# Mutating an antibody Fv against KhpA

Target, the bacterial RNA-binding protein KhpA: MKPLLEHMVKALVDHPDEIQVKEVIEGQTLRLQLFVHTDDIGKVIGKQGKTARAIRTVLSAAPSPHKRVQLDIME

Starting Fv, with VH and VL each numbered sequentially: VH: QVQLVQSGAEVKKPGSSVKVSCKASGYTFTSYLIHWVRQAPGQGLEWIGVIYPKFNASAYNQKFKGRATITADKSTSTAYMELSSLRSEDTAVYYCARRDFTRYPRERYEVVWGQGTLVTVSS VL: QIQLTQSPSSLSASVGDRVTITCSASSSVSYMYWYQQKPGKAPKAWIYKTSNLASGVPSRFSGSGSGTDYTLTISSLQPEDFATYYCQQSDLTTSTFGGGTKVEIK

Predicted complex (target, then binder):
């Protein structure tokens, strides 16, 4: 899950070397905490949130050993 | 000093639209998010949405999708929130707010709020 | 779609009392944020990232919690602490506030 999220976000941002993904396991949930350069926050959100929604859709469709995968786009 | 100054109070009829402005000063407007929050009389806070002005990137509370439009004008450092198809339950004080980023250690953490804009919807 | 339930909705306490306000989320969240609001004024940031005090917040305030259950505690209530307190969960694309807890001083 982490490599998939990293690959998607690297294609969207101007500062791919500033991407951090933290994994937090909470029972049967994998929580992905995404950090990007502050200049790239808008690129990850997208107009009307469409980019963030697309990322979450891909993560929810991908095979996972965890029952749930959640994405937080961090400040 | 960071400051957000909002447009004045408005009285609107049901079915109309309102556009509230939020003029920012004292910081680089394109580098921070602007959130919109409302509070009906005697009620709690309700998040409407957010804009990142650099790319006009926005996101909305699902409750307001289709009725709320959040925009920004970089040349005037002003964010706008427009709410259409107004109803009496849209009567509220509308706030814009800029939050500091929390990813770095800080000597000071603040949220800067506009003064609020009362929108009254009555027939 | 995360719902935040604050408890209690209101309370009255005496100066010097220890006060605890809870915020329960319908599903797990990474951090909780707290705001203080006095009548007729905009909210003020009070606690960020669960446990960090915002600028100017007295040390008698603390925040704690994880997962779905979070608290704001006032170790020794003061007259100036009369206010309504709101919890908030947020990422950059969605946010929810709790319903608020009104604190009244006896």
């Amino acid at each position: 899950m982490k490599p998939l999220l990293e690959h998607m976000v690297k294609a969207l941002v101007d500062h791919p070397d500033e991407i951090q993904v933290k994994e937090v396991i909470e029972g049967q949930t994998l929580r992905l905490q995404l950090f990007v350069h502050t200049d790239d926050i808008g690129k990850v959100i997208g107009k009307q949130g469409k980019t963030a929604r697309a990322i979450r859709t891909v993560l929810s469709a991908a095979p996972s050993p965890h029952k749930r995968v959640q994405l937080d786009i961090m400040e | 000093q960071v400051q957000l100054v909002q447009s004045g109070a408005e009285v609107k009829k049901p079915g109309s639209s309102v556009k509230v402005s939020c003029k920012a000063s004292g910081y680089t407007f394109t580098s921070y998010l602007i959130h919109w929050v409302r509070q009906a009389p005697g009620q709690g806070l309700e998040w409407i949405g957010v804009i990142y002005p650099k790319f006009n990137a926005s996101a909305y509370n699902q409750k307001f999708k289709g009725r709320a439009t959040i925009t920004a004008d970089k040349s005037t450092s002003t964010a706008y929130m427009e709410l259409s198809s107004l109803r009496s339950e849209d009567t509220a004080v509308y706030y814009c707010a800029r939050r500091d980023f929390t990813r770095y250690p800080r000597e000071r953490y603040e949220v800067v709020w506009g003064q609020g804009t009362l929108v009254t919807v009555s027939s | 779609q995360i719902q935040l339930t604050q408890s209690p909705s209101s309370l009255s306490a005496s100066v010097g009392d220890r006060v605890t306000i809870t915020c329960s989320a319908s599903s797990s969240v990474s951090y909780m944020y707290w705001y203080q609001q006095k009548p007729g004024k905009a909210p003020k940031a009070w606690i960020y990232k669960t446990s960090n005090l915002a600028s100017g917040v007295p040390s008698r305030f603390s925040g704690s919690g994880s997962g779905t259950d979070y608290t704001l505690t006032i170790s020794s209530l003061q007259p100036e602490d009369f206010a309504t307190y709101y919890c908030q969960q947020s990422d950059l694309t969605t946010s929810t506030f709790g319903g608020g807890t009104k604190v009244e001083i006896k």

All structures and outcomes here are computed predictions, untested by experiment.

## Mutant 1

Problem: Tell me what VH Thr102→Lys with VL Ser30→Tyr does to predicted affinity.

Solution: The pair lowers it sharply. In the starting design, our first incumbent, VL Ser30 hydrogen-bonds to target Gln33 and Asp72, while VH Thr102 only grazes target Glu75. The mutant cannot be placed reliably on the target, so contacts cannot say which mutation is responsible.

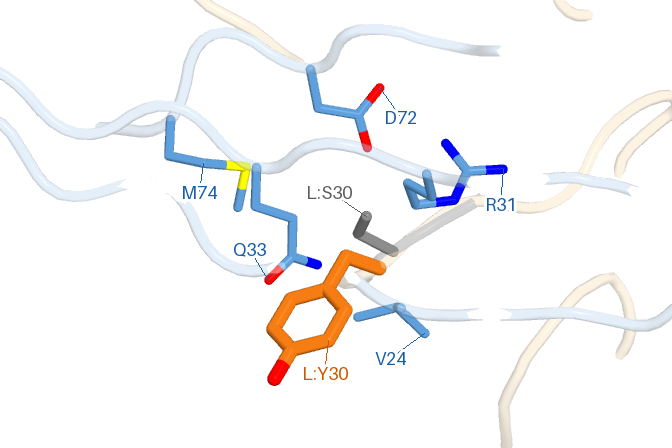
VL Ser30→Tyr laid onto the incumbent's pose, with the old side chain gray, the new one orange, and target residues including Gln33 and Asp72 blue. Dashes in these pictures mark polar contacts in a single prediction; the text counts only contacts that most of the models share.

## Mutant 2

Problem: A colleague asks whether VH Ser58→Arg with VH Arg103→Ser is predicted to bind more poorly than the incumbent. Is it?

Solution: Yes, predicted binding is far weaker. VH Ser58 hydrogen-bonds to the backbone of a target loop at Gly46, Gln48 and Gly49, and VH Arg103 to the backbone of target Val36 and Glu75. Both anchors change at once and no dependable pose emerges, leaving their separate costs unknown.

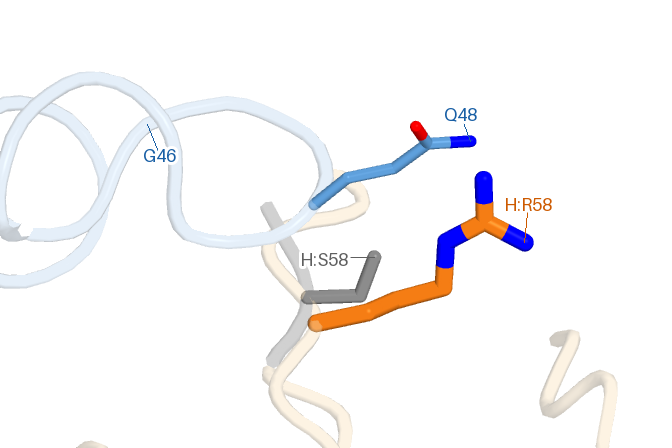
VH Ser58→Arg beside target Gly46 and Gln48.

## Mutant 3

Problem: How does VH Phe101→Tyr with VL Ser30→Trp look for binding?

Solution: Promising: predicted binding improves, and this becomes the incumbent. VH Tyr101 rests against target Thr38, Ile41 and Glu75, as phenylalanine does. VL Trp30 keeps a hydrogen bond to target Asp72 and spreads over strand residues Lys22, Val24, Arg31, Leu32 and Gln33. VH Arg103 also gains a salt bridge to target Glu18 and contact with Phe35. The broad indole plausibly suits the face of these strands, though this pair does not isolate its effect.

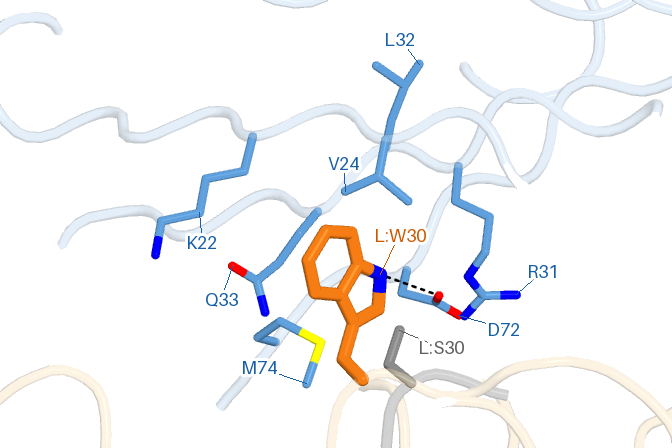
VL Ser30→Trp among target Lys22, Val24, Arg31, Gln33 and Asp72.

## Mutant 4

Problem: Before I put VH Tyr101→Asn on the order sheet, does it hurt binding?

Solution: Yes, predicted binding suffers. Where the ring covers target Thr38, Ile41 and Glu75, asparagine only brushes Thr38 and Glu75. VH Tyr52 and VL Leu92 also lose touch with target Ile41, and VL Thr93 with Ile45. A small polar side chain seems unable to support the packing around these helical isoleucines.

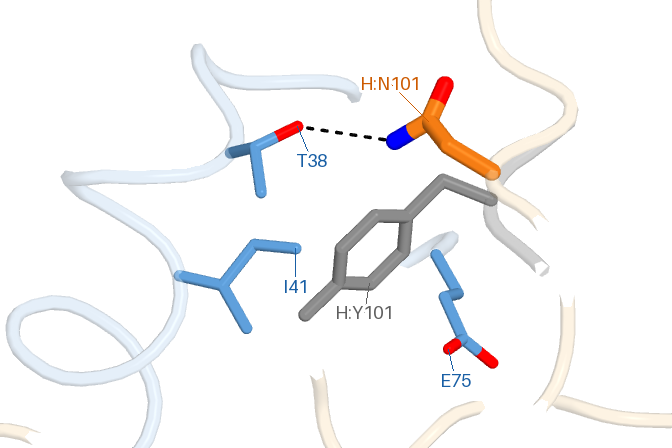
VH Tyr101→Asn with target Thr38, Ile41 and Glu75.

## Mutant 5

Problem: What does VL Trp30→Asp do to predicted affinity?

Solution: It lowers it greatly, and the model finds no trustworthy pose. The mutation removes the ring lying across the target's strands and puts a negative charge where tryptophan hydrogen-bonds to target Asp72. Lost packing and charge repulsion are both likely causes.

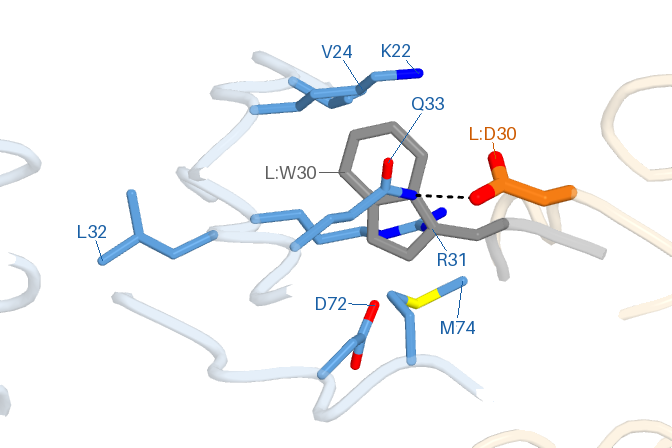
VL Trp30→Asp near target Val24, Arg31, Gln33 and Asp72.

## Mutant 6

Problem: My colleague wonders whether VH Phe55→Ser with VH Arg103→Leu weakens binding. What is your opinion?

Solution: Yes, it is predicted to. VH Phe55 lies against target Gly42 and Lys43, whereas serine scarcely reaches Gly42. VH Leu103 touches target Gln20 and Phe35 but lacks arginine's salt bridge to Glu18 and its hydrogen bonds to the Glu18 and Val36 backbone. A salt bridge gained between VH Lys54 and target Asp39 apparently cannot compensate.

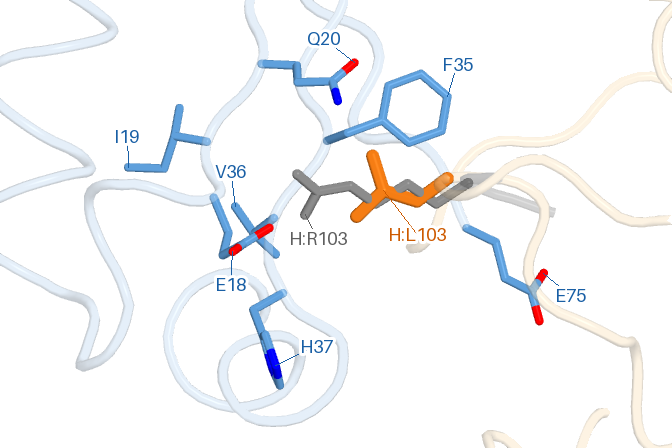
VH Arg103→Leu with target Glu18, Gln20, Phe35 and Val36.

## Mutant 7

Problem: How does VH Phe55→Asp look for binding?

Solution: Very promising: modelled binding improves greatly, giving a new incumbent. The contacts do not explain the gain. Aspartate still touches target Gly42 but no longer Lys43, and VH Arg103 loses its hydrogen bond to target Val36. The negative charge may ease repulsion between VH Lys54 and target Lys43, now close together, although VH Asp55 shows no salt bridge to the target.

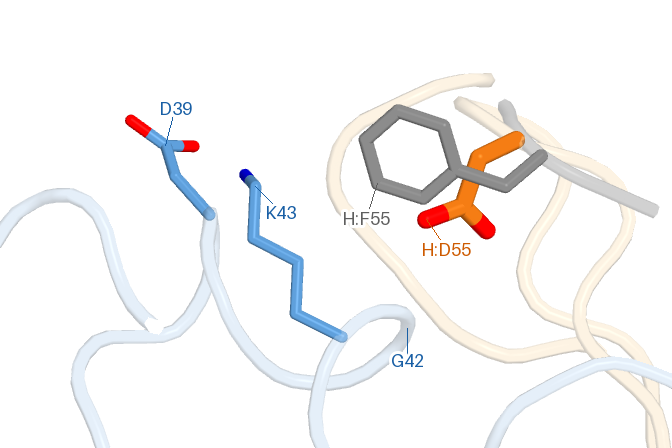
VH Phe55→Asp beside target Asp39, Gly42 and Lys43.

## Mutant 8

Problem: Before I order VH Ser58→Thr with VL Trp30→Leu, does the pair hurt binding?

Solution: Yes, computed binding suffers. VH Thr58 preserves serine's hydrogen bonds to target Gly46, Gln48 and Gly49. VL Leu30 reaches only target Gln33 and Met74, giving up most of tryptophan's footprint and the bond to Asp72. That points to leucine as the likelier cause.

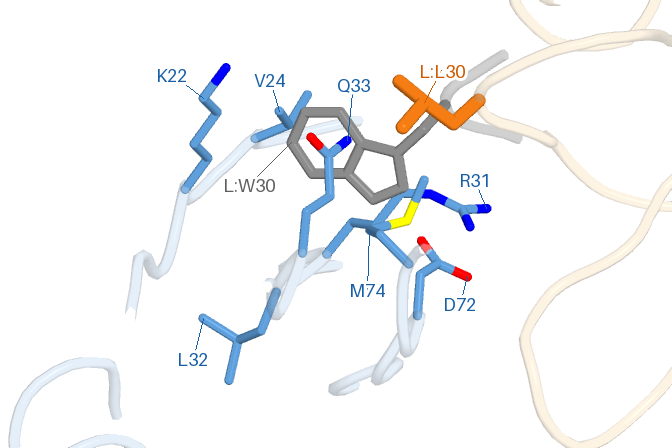
VL Trp30→Leu with target Val24, Arg31, Gln33, Asp72 and Met74.

## Mutant 9

Problem: Tell me what VL Ser90→Gly with VL Asp91→Met does to predicted affinity.

Solution: It falls steeply. VL Asp91, despite lying near the like-charged target Asp72, forms a salt bridge with target Arg56 and a hydrogen bond to the Ile73 backbone. Methionine makes neither and meets target Glu75 instead, suggesting a shifted pose. VL Gly90 loses serine's faint contact with target Met74 and may loosen CDR-L3, so either mutation could contribute.

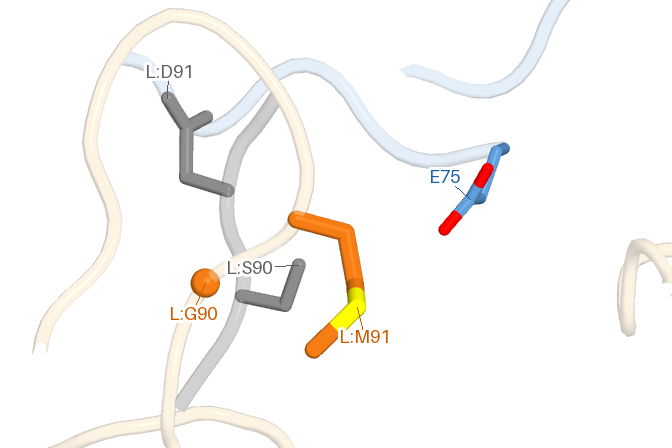
VL Asp91→Met and Ser90→Gly near target Glu75, with the incumbent laid onto the mutant's pose.

## Mutant 10

Problem: A colleague asks whether VL Trp30→Leu alone binds more poorly than the incumbent in the model. Does it?

Solution: Yes, predicted binding is weaker. Leucine again contacts just target Gln33 and Met74, and VL Ser28 loses its packing against target Arg31. This single mutation shows tryptophan's advantage: hydrophobicity seems insufficient without the indole's breadth or its hydrogen bond to target Asp72.

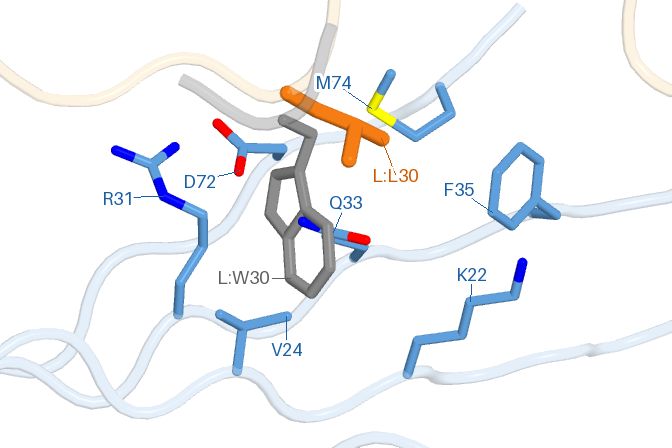
VL Trp30→Leu among target Arg31, Gln33, Phe35, Asp72 and Met74.

## Mutant 11

Problem: How does VH Thr102→Ile with VL Leu92→Ile look for binding?

Solution: Promising: predicted binding improves, and both mutations join the incumbent. VH Thr102 hydrogen-bonds to the backbone of target Glu75; isoleucine does so through its own backbone and adds contact with target Phe35. VL Ile92 gives up target Ile41 but retains Ile45, Ile73, Met74 and Glu75, including the backbone pairing with Ile73. The added nonpolar contact may help, but neither mutation can be credited alone.

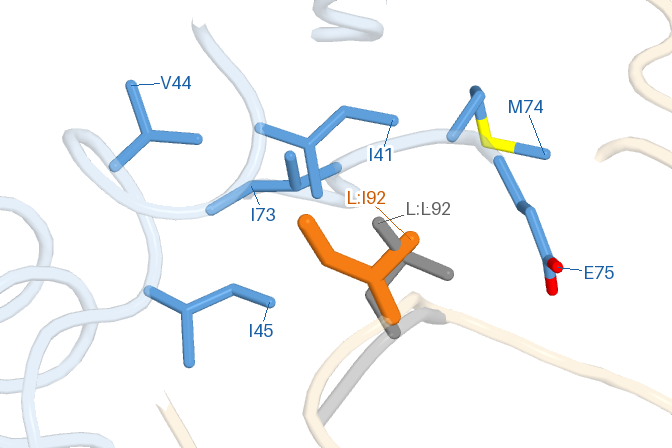
VL Leu92→Ile with target Ile41, Ile45, Ile73, Met74 and Glu75.

## Mutant 12

Problem: Before VL Trp30→Leu with VL Ala54→Leu goes on the order sheet, does it hurt binding?

Solution: Yes, predicted binding suffers badly, and no reliable complex emerges. VL Trp30 covers the target's strands, while VL Ala54 has no lasting target contact. The drop exceeds that for VL Leu30 alone, but the incumbent has also changed, so VL Leu54 is not necessarily the reason.

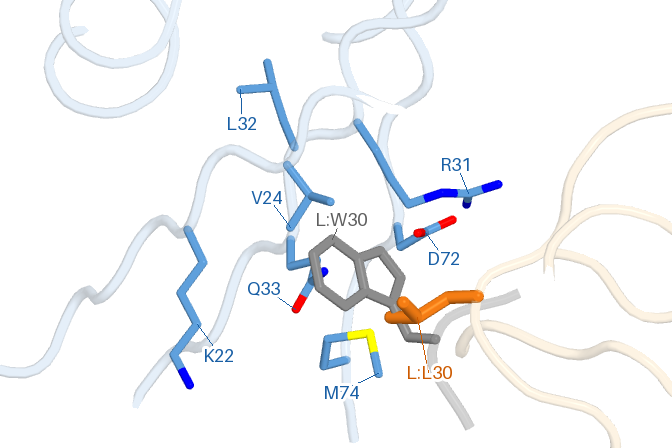
VL Trp30→Leu near target Val24, Arg31, Leu32, Gln33 and Asp72.

## Mutant 13

Problem: What does VH Leu33→Tyr do to predicted affinity?

Solution: It lowers it drastically. VH Leu33, in CDR-H1, nestles against target Ile41 and Glu75, where several binder loops converge. With tyrosine the pose becomes uncertain. A larger, rigid ring probably does not fit this crowded spot.

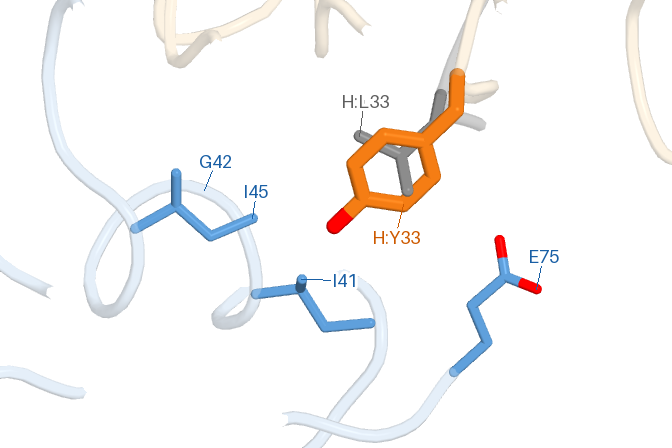
VH Leu33→Tyr with target Ile41, Gly42, Ile45 and Glu75.

## Mutant 14

Problem: My colleague wants your opinion: does VH Ser58→Tyr with VH Tyr101→Ile weaken binding?

Solution: Yes, by a wide predicted margin. VH Tyr58 keeps the backbone pairing with the target loop, trading serine's side-chain hydrogen bond for packing against Lys47 and Gln48. VH Ile101 loses the ring's contacts with target Thr38, Ile41 and Glu75, and neighbouring VH Ile102 lets go of target Phe35 and Glu75. Together with mutant 4, this suggests that VH position 101 needs an aromatic ring.

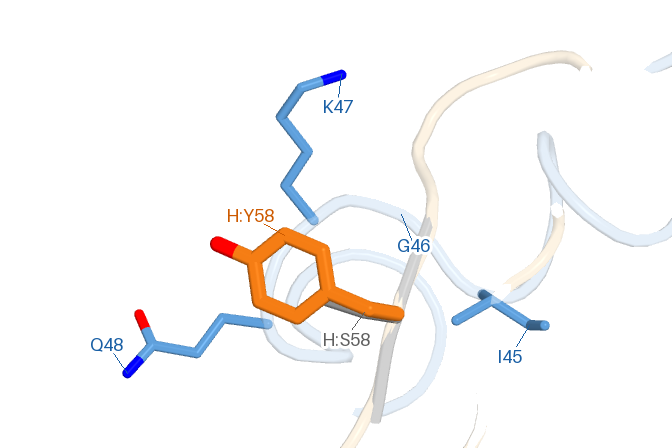
VH Ser58→Tyr beside target Ile45, Gly46, Lys47 and Gln48.

## Mutant 15

Problem: How does VH Ile102→Val with VL Ile92→Tyr look for binding?

Solution: Very poor; modelled binding deteriorates severely. VH Ile102 touches target Phe35, and VL Ile92 sits among target Ile45, Ile73, Met74 and Glu75, but neither replacement holds a consistent contact. Tyrosine may be too bulky and displace the binder, though valine's share is unresolved.

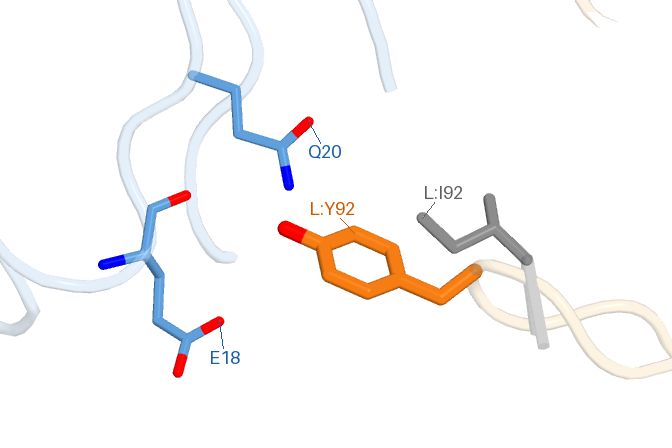
VL Ile92→Tyr with target Glu18 and Gln20, the incumbent laid onto the mutant's pose.

## Mutant 16

Problem: Before I order VH Ala59→Tyr with VH Ile102→Lys, does the pair hurt binding?

Solution: Yes, predicted binding suffers heavily. VH Ala59 only skims target Ile45 and Gly49; tyrosine presses against both, reaches Ala52 and Arg53, and hydrogen-bonds to Arg56. However, VH Lys102 loses target Phe35 and Glu75, and VH Tyr52, Lys54 and Ser58 each shed contact. The local gain seems outweighed by losses elsewhere, which either mutation could cause.

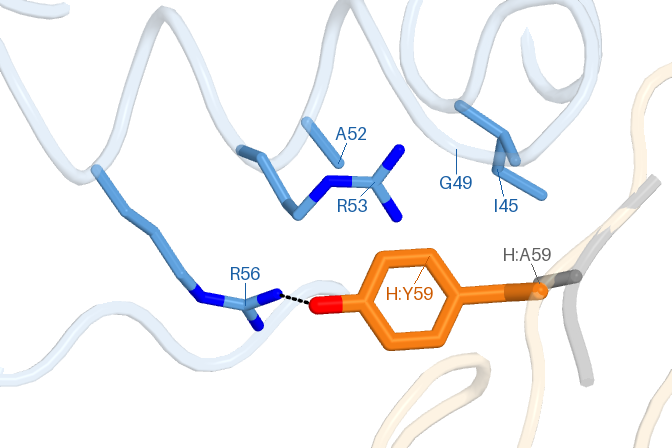
VH Ala59→Tyr among target Ile45, Gly49, Ala52, Arg53 and Arg56.

## Mutant 17

Problem: Tell me what VH Tyr52→Arg with VH Arg103→Asn does to predicted affinity.

Solution: It drops a long way. VH Arg52 hydrogen-bonds to the backbone of target Thr38 and Asp39 but abandons tyrosine's packing against Ile41 and Gly42. VH Asn103 keeps target Phe35 and Val36 while losing Gln20 and the Glu18 salt bridge. Both the lost helix packing and the lost charge pair may matter.

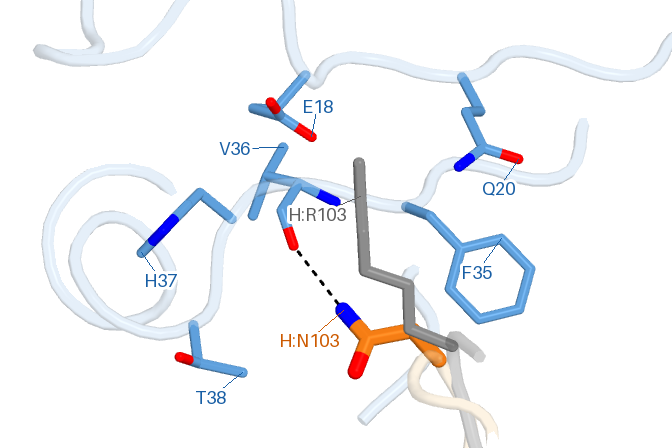
VH Arg103→Asn with target Glu18, Gln20, Phe35 and Val36.

## Mutant 18

Problem: A colleague asks whether VH Tyr104→Lys is expected to bind more poorly than the incumbent. Is it?

Solution: No, predicted binding is comparable, and the incumbent stays. Tyrosine hydrogen-bonds to target Glu18, whereas lysine makes no persistent contact. That bond appears dispensable, perhaps because VH Arg103 already engages the same glutamate.

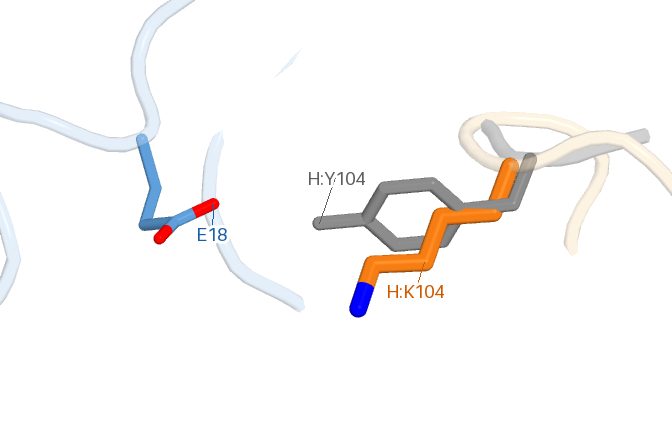
VH Tyr104→Lys beside target Glu18.

## The best design and what KhpA wants

The best design overall is mutant 11: VH: QVQLVQSGAEVKKPGSSVKVSCKASGYTFTSYLIHWVRQAPGQGLEWIGVIYPKDNASAYNQKFKGRATITADKSTSTAYMELSSLRSEDTAVYYCARRDYIRYPRERYEVVWGQGTLVTVSS VL: QIQLTQSPSSLSASVGDRVTITCSASSSVWYMYWYQQKPGKAPKAWIYKTSNLASGVPSRFSGSGSGTDYTLTISSLQPEDFATYYCQQSDITTSTFGGGTKVEIK

It carries VH Phe55→Asp, Phe101→Tyr and Thr102→Ile, with VL Ser30→Trp and Leu92→Ile. Its predicted binding is far better than the starting design's, and its interface is modelled with confidence.

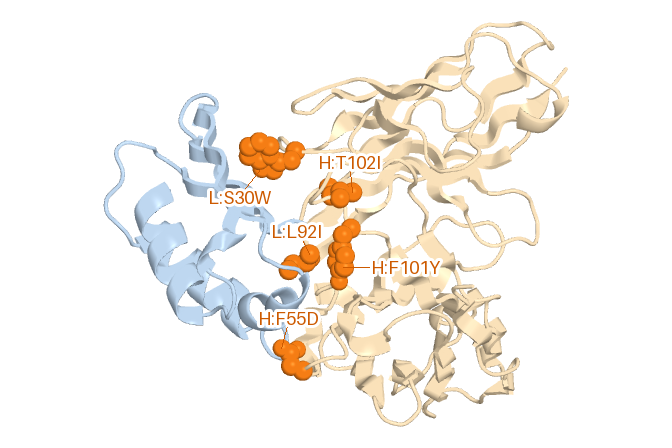
The whole final complex, with the target pale blue, the binder pale orange and side chains that differ from the start as orange spheres.

On the target's strands, the predictions favor tryptophan at VL 30, covering Val24 and Arg31 to Gln33 while bonding to Asp72. Around target Ile41, Ile45 and Ile73 to Glu75, they favor aromatic rings at VH 52 and 101 and aliphatic side chains at VH 33 and VL 92, with VH Ile102 reaching target Phe35. At VH 55, beside target Gly42 and Lys43, they strongly prefer aspartate to phenylalanine.

The favored designs also keep their polar anchors: VH Ser58 along the target's Gly46 to Gly49 loop, and salt bridges from VH Arg103 to target Glu18, VH Arg99 to target Glu75 and VL Asp91 to target Arg56. The evidence is firmest for VL 30 and VH 33, 55 and 101, which single mutations isolate; the rest depends on paired mutations or contacts alone.

The predictions argue against aspartate or leucine at VL 30, tyrosine at VH 33 and asparagine at VH 101. More tentatively, they disfavor a bulky ring at VL 92, lysine at VH 102, and removing the charge from VL Asp91 or VH Arg103.